# Designing a minibinder for a TrmB domain protein

The target was transcription regulator TrmB N-terminal domain-containing protein.

Target sequence: MSSRSDRGGSATADALATRGTGGRSDRDDGLAVEEPSREEVLRTVFGLGGHDVRTYDAVAESPGSTTRELADDLDRDRSNVNRSLNRLREVGLVTRNRRLLDAGGHVYQYSAVGSSDDVVARAVDRWRSAALNAVVSE

Starting binder sequence: PRLTPEEIAELLDRFEAGDGEALRQLTRWVAAAVQDPEEKREARRDLIAGLEIFDRRRAERRRRARQ

The predicted pose of the binder on its target:
């Protein structure tokens, strides 16, 4: 019986490698891309998928957009856009404001947090923490 | 695969300017270094020194931008 101690679930706290354990890591193979881009920074540092990055870009271009508007702009299902927005809020890249509707009910309007330069600066800080953890931990 | 503190700082400068390949190179370097205890200790020293260079350069850039 075996399963025991291997909680090695990895202290993946780490390490640049935000690869979870056991998981499956990156899926970008086969991409013939050599240009540095904001997408690559956001993927590598925040662990976001390509759809999440496109959602962030849409919010940054159109502050105050609702989930429906973003879904229409991105040609994606509203549920999937909502999941991307939640991940973006969890890592601090977007915020939302609640707006009451004339007919009752409410809607959220999303905005990017800070500028694109602020996003890159936060990515540097996150990478630094992960890299130091990887080389310092025993 | 070793990187000097100056090379680490240069890659961090490029990463801050949006060059995602610089981040991949740094990540590959860390991942390789942690595979061997001796290289890991060397990488720790070099990374700390490179971060100090990067932090000093960033502080200088911010000071000049205010002027």
């Amino acid at each position: 019986m075996s399963s025991r101690s291997d909680r090695g679930g990895s202290a993946t706290a780490d390490a640049l490698a935000t690869r979870g354990t056991g998981g499956r890591s990156d899926r970008d193979d086969g991409l013939a891309v050599e240009e540095p881009s904001r997408e690559e920074v956001l993927r590598t540092v925040f662990g976001l998928g390509g759809h999440d990055v496109r959602t962030y870009d849409a919010v940054a271009e159109s502050p105050g957009s609702t989930t429906r508007e973003l879904a229409d702009d991105l040609d994606r299902d509203r549920s999937n856009v909502n999941r991307s927005l939640n991940r973006l809020r969890e890592v601090g890249l977007v915020t939302r404001n609640r707006r009451l509707l004339d007919a009752g009910g409410h809607v959220y309007q999303y905005s990017a947090v800070g500028s694109s330069d602020d996003v890159v600066a936060r990515a540097v800080d996150r990478w630094r923490s992960a890299a130091l953890n990887a080389v310092v931990s025993e | 695969p070793r990187l000097t503190p100056e090379e680490i700082a240069e890659l961090l400068d490029r990463f801050e300017a949006g060059d995602g390949e610089a981040l991949r190179q740094l990540t590959r370097w860390v991942a390789a270094a942690v595979q061997d205890p001796e290289e890991k200790r060397e990488a720790r020293r070099d990374l700390i020194a490179g971060l100090e260079i990067f932090d000093r350069r960033r502080a200088e850039r911010r000071r000049r931008a205010r002027q």

Every structure and outcome we will discuss was computed rather than measured.

## Round 1

We begin with binder mutations L26→T/D55→Y, which were expected to reduce affinity sharply. In the starting design, L26 on helix 2 lay against target W127, and D55 on helix 3 formed a salt bridge with target R128. The variant could not be placed reliably, perhaps because it gave up both hydrophobic bulk and a complementary charge. The starting design remained the parent.

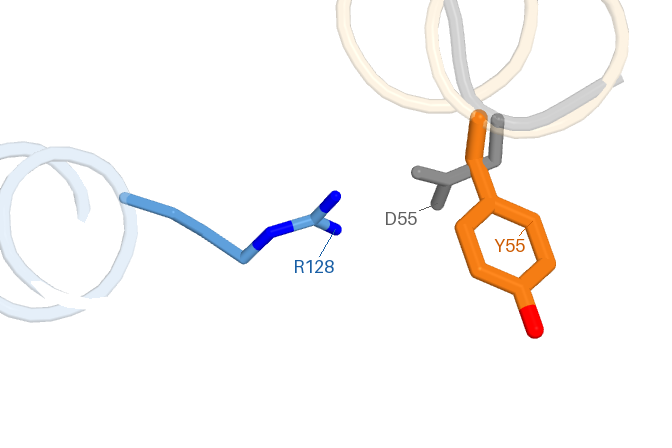
D55→Y near target R128, overlaid on the parent's pose, with the old side chain gray, the new one orange and the target blue. Each close-up shows one of several predicted models, with close polar atoms joined by dashes; the text follows the consensus of the predictions, so the two can differ.

## Round 2

Next came D19→S/E39→A, expected to enhance affinity greatly. Binder loop residue 19 went from grazing target P36 to grazing S37 and V41, while position 39 on helix 3 had no lasting contact either way. But the backbones of binder G18 and G20 gained hydrogen bonds to target S37, suggesting a better seated loop. Neither mutation was tested alone, and both entered the new parent.

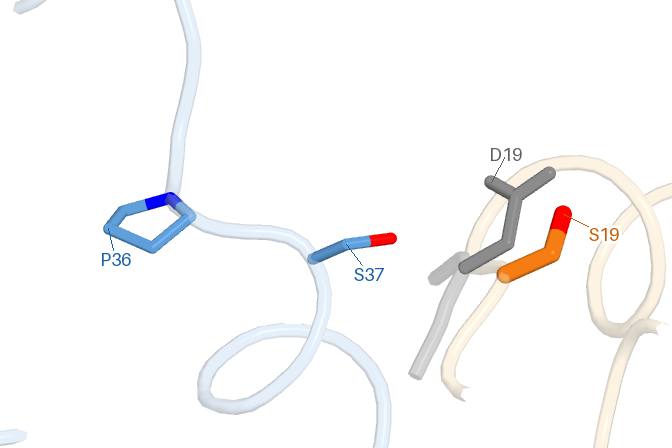
D19→S beside target P36 and S37.

## Round 3

With E38→D/R44→K, both on helix 3, expected affinity was essentially unchanged. Binder position 38 made no steady contact before or after, and K44 leaned on target V135 and V136 as arginine had. Lysine's long hydrocarbon stem presumably served the same purpose. The parent was kept.

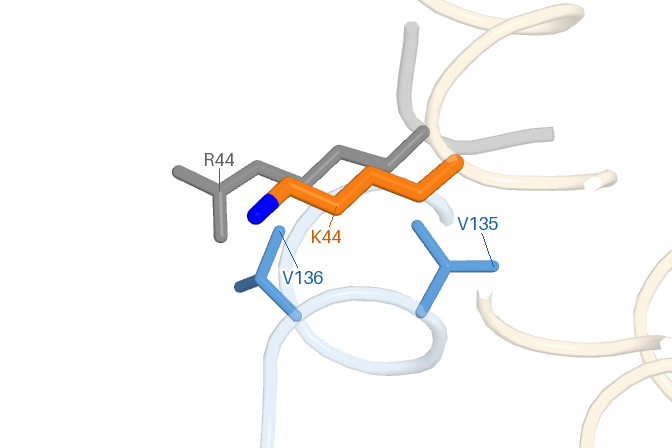
R44→K with target V135 and V136.

## Round 4

T27→N/F54→Y was expected to reduce affinity. On binder helix 2, N27 preserved the hydrogen bond to target W127 but lost threonine's contact with target L16, possibly for want of a methyl group. On helix 3, Y54 still met target V124. Binder E16 also lost touch with target A121, and the pair was dropped.

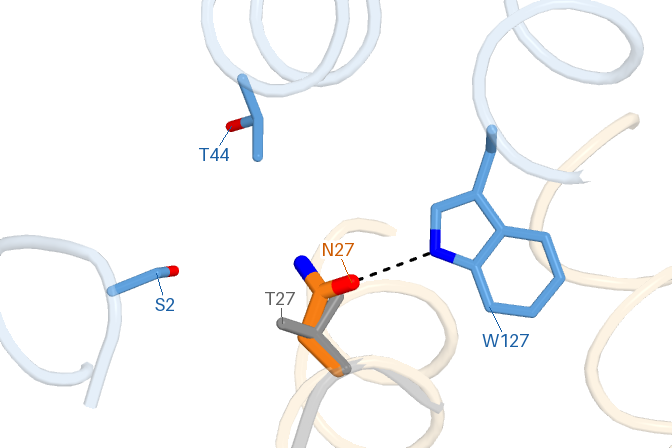
T27→N near target T44 and W127, with the parent overlaid on the new pose.

## Round 5

A large reduction in affinity was expected from V30→M/R44→Y. On helix 2, M30 stayed against target W127, but on helix 3, Y44 traded target V135 and V136 for A131 and A134. The binder shifted, gaining some contacts while its E16 left target A121 and V124 and its G18 lost the bond to target S37. The bulkier residues may not have fitted the original seating. The parent stayed.

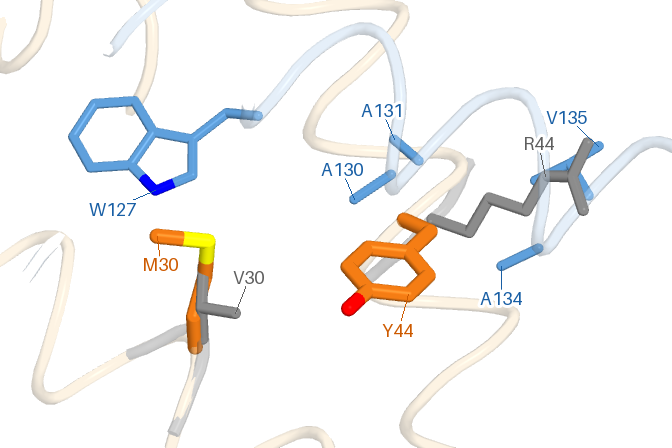
V30→M/R44→Y near target W127, A131 and A134, with the parent overlaid on the new pose.

## Round 6

F15→L/V34→S left expected affinity about where it was. On helix 1, L15 kept target V41 and V124 but gave up A123 and W127. On helix 2, S34 only brushed target A134 and V135, where valine had packed. Binder G18 also lost its bond to target S37. The contacts do not explain why these losses cost so little. Neither mutation was retained.

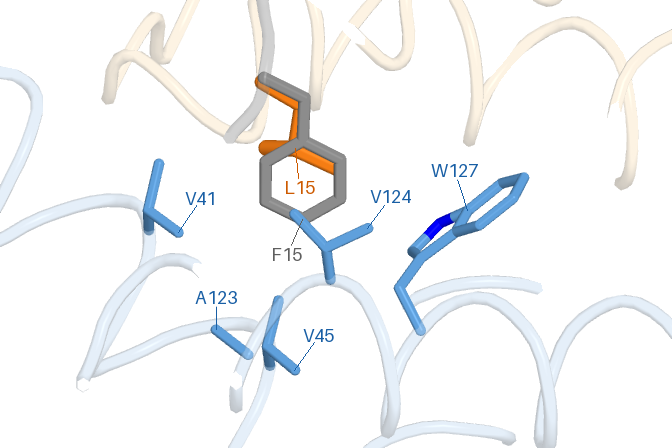
F15→L among target V41, A123, V124 and W127.

## Round 7

G18→S/L26→E was expected to reduce affinity severely, and the parent stood. The backbone of binder loop residue G18 had bonded to target S37, and L26 had covered target W127. Now no dependable arrangement emerged. Burying a carboxylate against tryptophan would probably be costly, though losing glycine's flexibility could also have mattered.

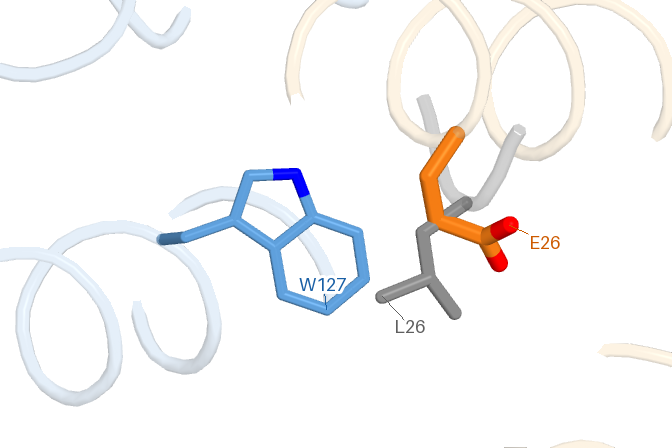
L26→E beside target W127, overlaid on the parent's pose.

## Round 8

For R24→H/F54→V, the expectation was much reduced affinity. On helix 2, the salt bridge from R24 to target E40 became a hydrogen bond and packing from histidine, which is usually neutral. Binder V54 no longer reached target V124. Contacts from binder E16 to target A121 and binder G20 to target S37 also disappeared. Both charge and reach may have counted, and the pair was discarded.

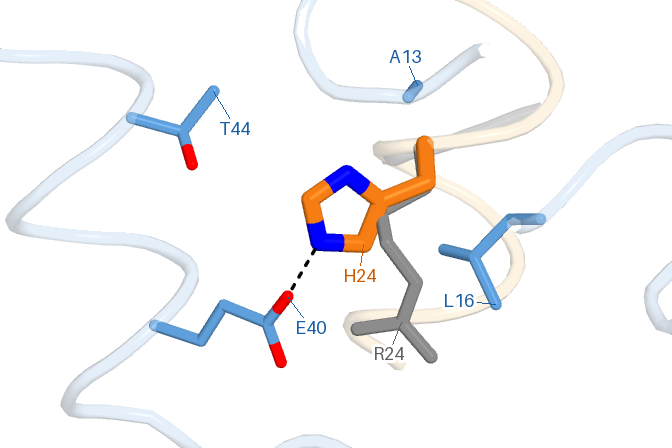
R24→H near target E40 and T44, with the parent overlaid on the new pose.

## Round 9

The helix 1 pair F15→I/E16→N was expected to reduce affinity markedly. Binder F15 had spanned target V41, A123, V124 and W127, whereas isoleucine held only V124. N16 merely skimmed target A121 and V124, where glutamate had rested, and binder G20 lost its bond to target S37. Since leucine had been tolerated, isoleucine's branching near the backbone was one suspect and the shorter N16 another. The parent carried on.

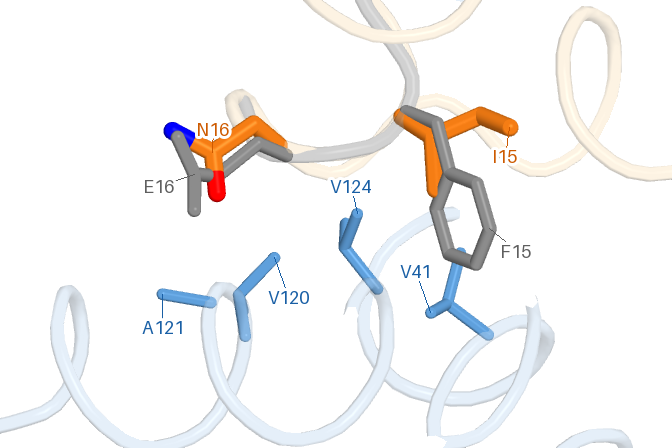
F15→I/E16→N near target V41, A121 and V124, with the parent overlaid on the new pose.

## Round 10

On helix 3, D55→Q/R58→T brought a steep expected reduction in affinity. Binder D55 had paired with target R128, and binder R58 with target D125. Q55 scarcely reached R128, and T58 made no steady contact. Losing the salt bridges apparently outweighed relieving any repulsion between binder R58 and target R128. Both charges stayed in the parent.

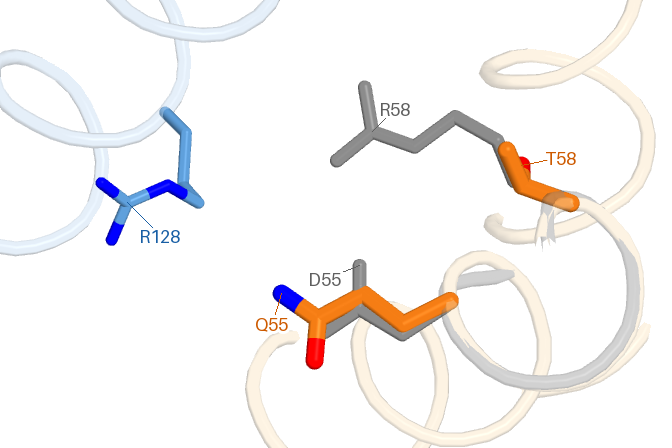
D55→Q/R58→T near target R128, with the parent overlaid on the new pose.

## Round 11

F15→Y/R44→F was expected to reduce affinity greatly and was not kept. The variant had no convincing position on the target. Tyrosine may have pushed a hydroxyl into the nonpolar patch around target V41 and V124, while a rigid ring may have suited target V135 and V136 less well than arginine's flexible chain.

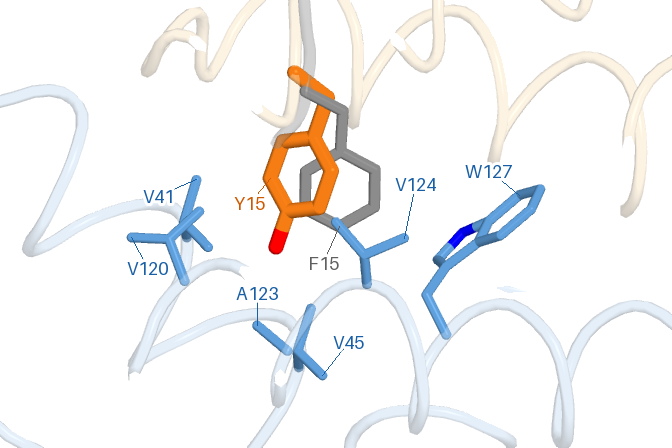
F15→Y among target V41, V124 and W127, overlaid on the parent's pose.

## Round 12

Then came E16→R/G20→T, with affinity expected to fall a long way. Binder R16 lost glutamate's packing, only grazing target V120 and V124. On helix 2, T20 touched target E40 but lacked glycine's backbone bond to target S37, and binder L23 lost target V41. Threonine may have crowded this corner, although the charge reversal could equally have been responsible. The parent was unchanged.

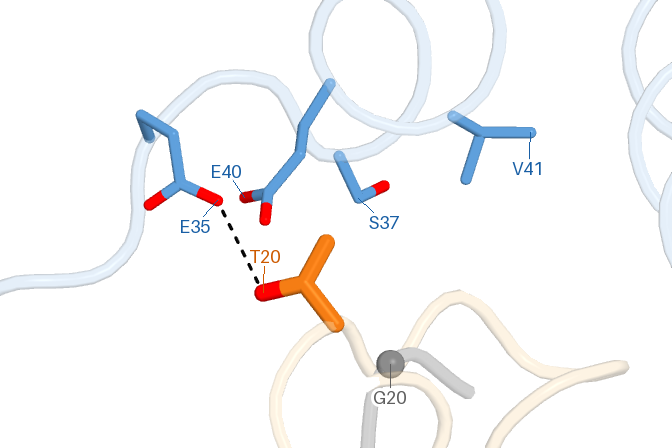
G20→T with target S37, E40 and V41.

## Round 13

P5→A/G20→A was expected to enhance affinity. Position 5 on helix 1 had no steady target contact in either form. Binder A20 kept the backbone bond to target S37 and added packing against S37 and E40, while binder F15 now reached target V45. A methyl group plausibly filled a small gap, though either alanine might also have steadied its helix. This variant became the parent.

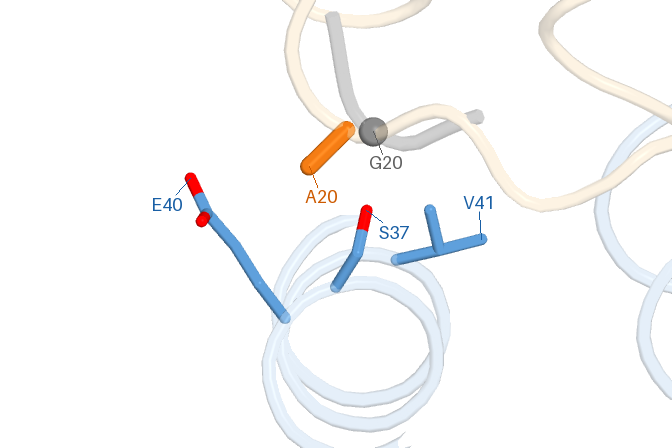
G20→A with target S37, E40 and V41.

## Round 14

With L12→K/L51→Y, affinity was expected to drop heavily. L12 on helix 1 had rested on target W127, and L51 on helix 3 on target R128 and L132. No trustworthy complex was predicted, possibly because a charge and a broad ring were poor substitutes for snug leucines. Both leucines were retained.

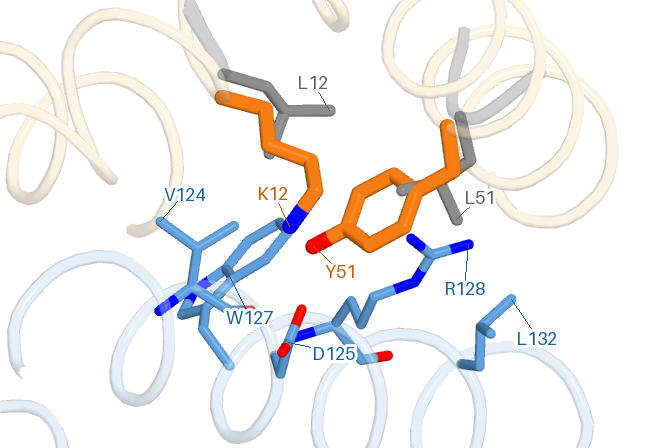
L12→K/L51→Y near target W127, R128 and L132, overlaid on the parent's pose.

## Round 15

K40→H/L51→K, both on helix 3, was expected to reduce affinity drastically. Binder K40 had lain against target V135 and bonded to the backbone of target S137. The variant's placement was uncertain, but histidine may have lacked the reach, and K51 would have brought positive charge beside target R128. The parent remained.

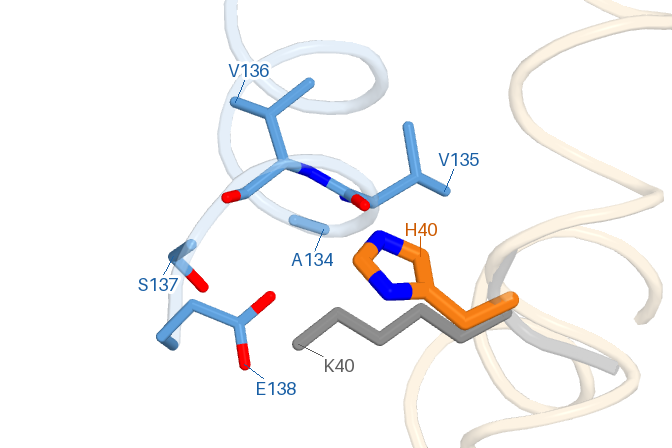
K40→H near target V135 and S137, overlaid on the parent's pose.

## Round 16

From L26→A/D55→S, a major reduction in affinity was expected, and the pair was set aside. As in round 1, the binder's contacts with target W127 and R128 were altered together, and no clear binding mode resulted. Alanine was probably too short to replace leucine, and serine could not supply a salt bridge.

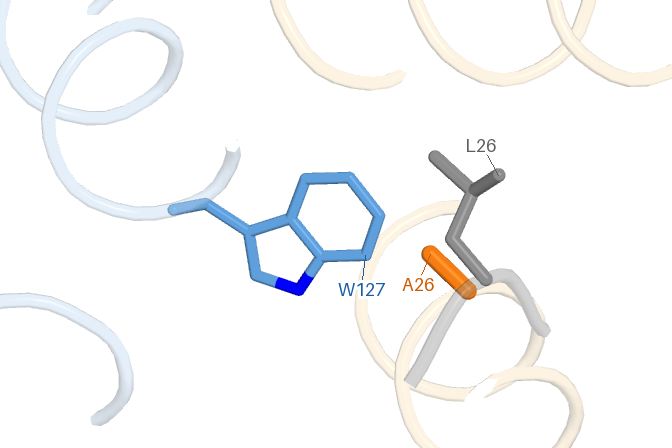
L26→A beside target W127, overlaid on the parent's pose.

## Round 17

F15→L/L51→I was expected to make little difference to affinity. Binder L15 held target V41 and V124 while losing V45, A123 and W127, and binder I51 preserved the packing on target R128 and L132. Both sites seemed to accept some variation in hydrophobic shape, but the parent was not replaced.

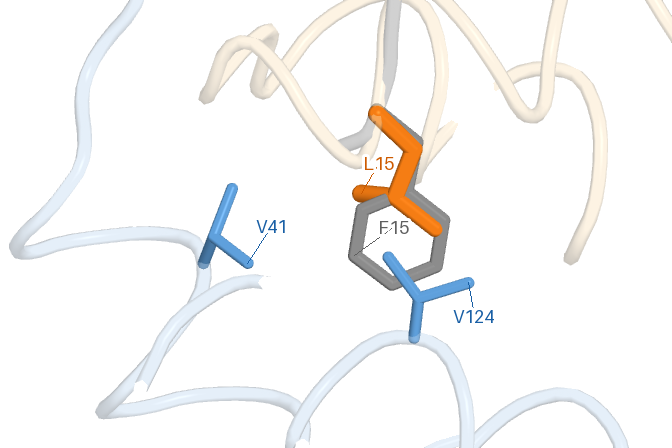
F15→L near target V41 and V124, with the parent overlaid on the new pose.

## Round 18

F15→D/E16→N was expected to reduce affinity substantially. Binder F15 had filled the hydrophobic patch around target V41 and V124, with E16 alongside on target A121 and V124. The variant found no reliable fit, plausibly because a short, charged aspartate suited that patch poorly, though N16 may have contributed. Neither mutation was adopted.

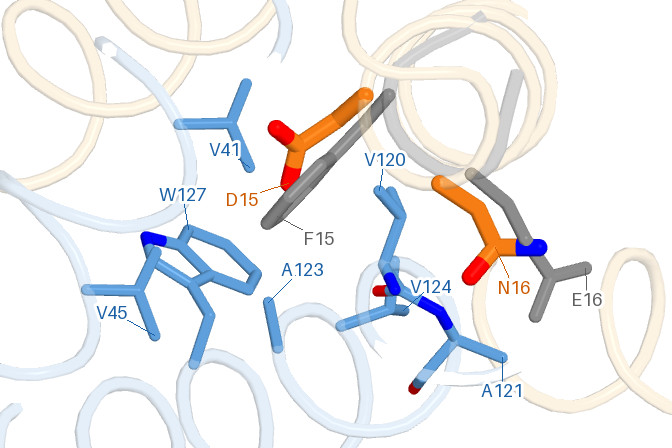
F15→D/E16→N near target V41, A121 and V124, overlaid on the parent's pose.

## What the target wants

The best design came from round 13 and carried P5→A/D19→S/G20→A/E39→A, together expected to enhance affinity greatly over the start.

Final binder sequence: PRLTAEEIAELLDRFEAGSAEALRQLTRWVAAAVQDPEAKREARRDLIAGLEIFDRRRAERRRRARQ

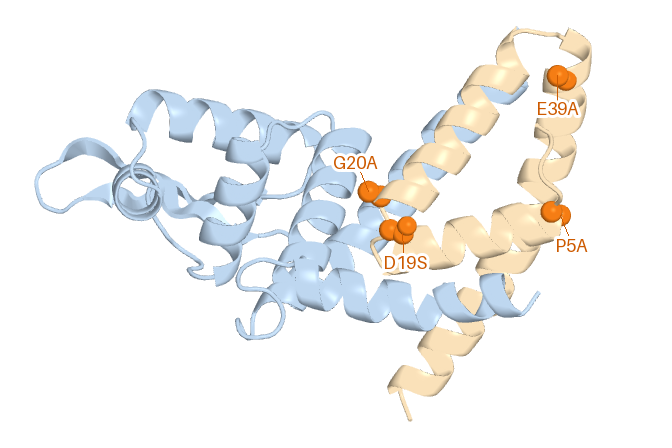
The final complex, with the target pale blue, the binder pale orange and side chains that differ from the start as orange spheres.

So what should we take away? Because mutations came in pairs, lessons about single positions remain inferences. The predictions favored a hydrophobic core, with binder L12, L23, L26, V30 and L47 around target W127 and binder T27 hydrogen bonding to it. They favored phenylalanine or leucine at binder position 15, leucine or isoleucine at 51, and enough reach at 54 to meet target V124.

Around that core, they favored complementary charges: binder R24, D55 and R58 opposite target E40, R128 and D125, respectively. Long, flexible side chains at binder positions 40 and 44 suited the region around target V135, and binder E16 suited target A121 and V124. Near target S37, the preference was for small binder residues, G18, S19 and A20, which appeared to let the backbone approach and hydrogen bond.

The predictions argued against polar or charged replacements for the core's hydrophobic residues, against removing the salt bridges, and against aromatic rings at binder position 44.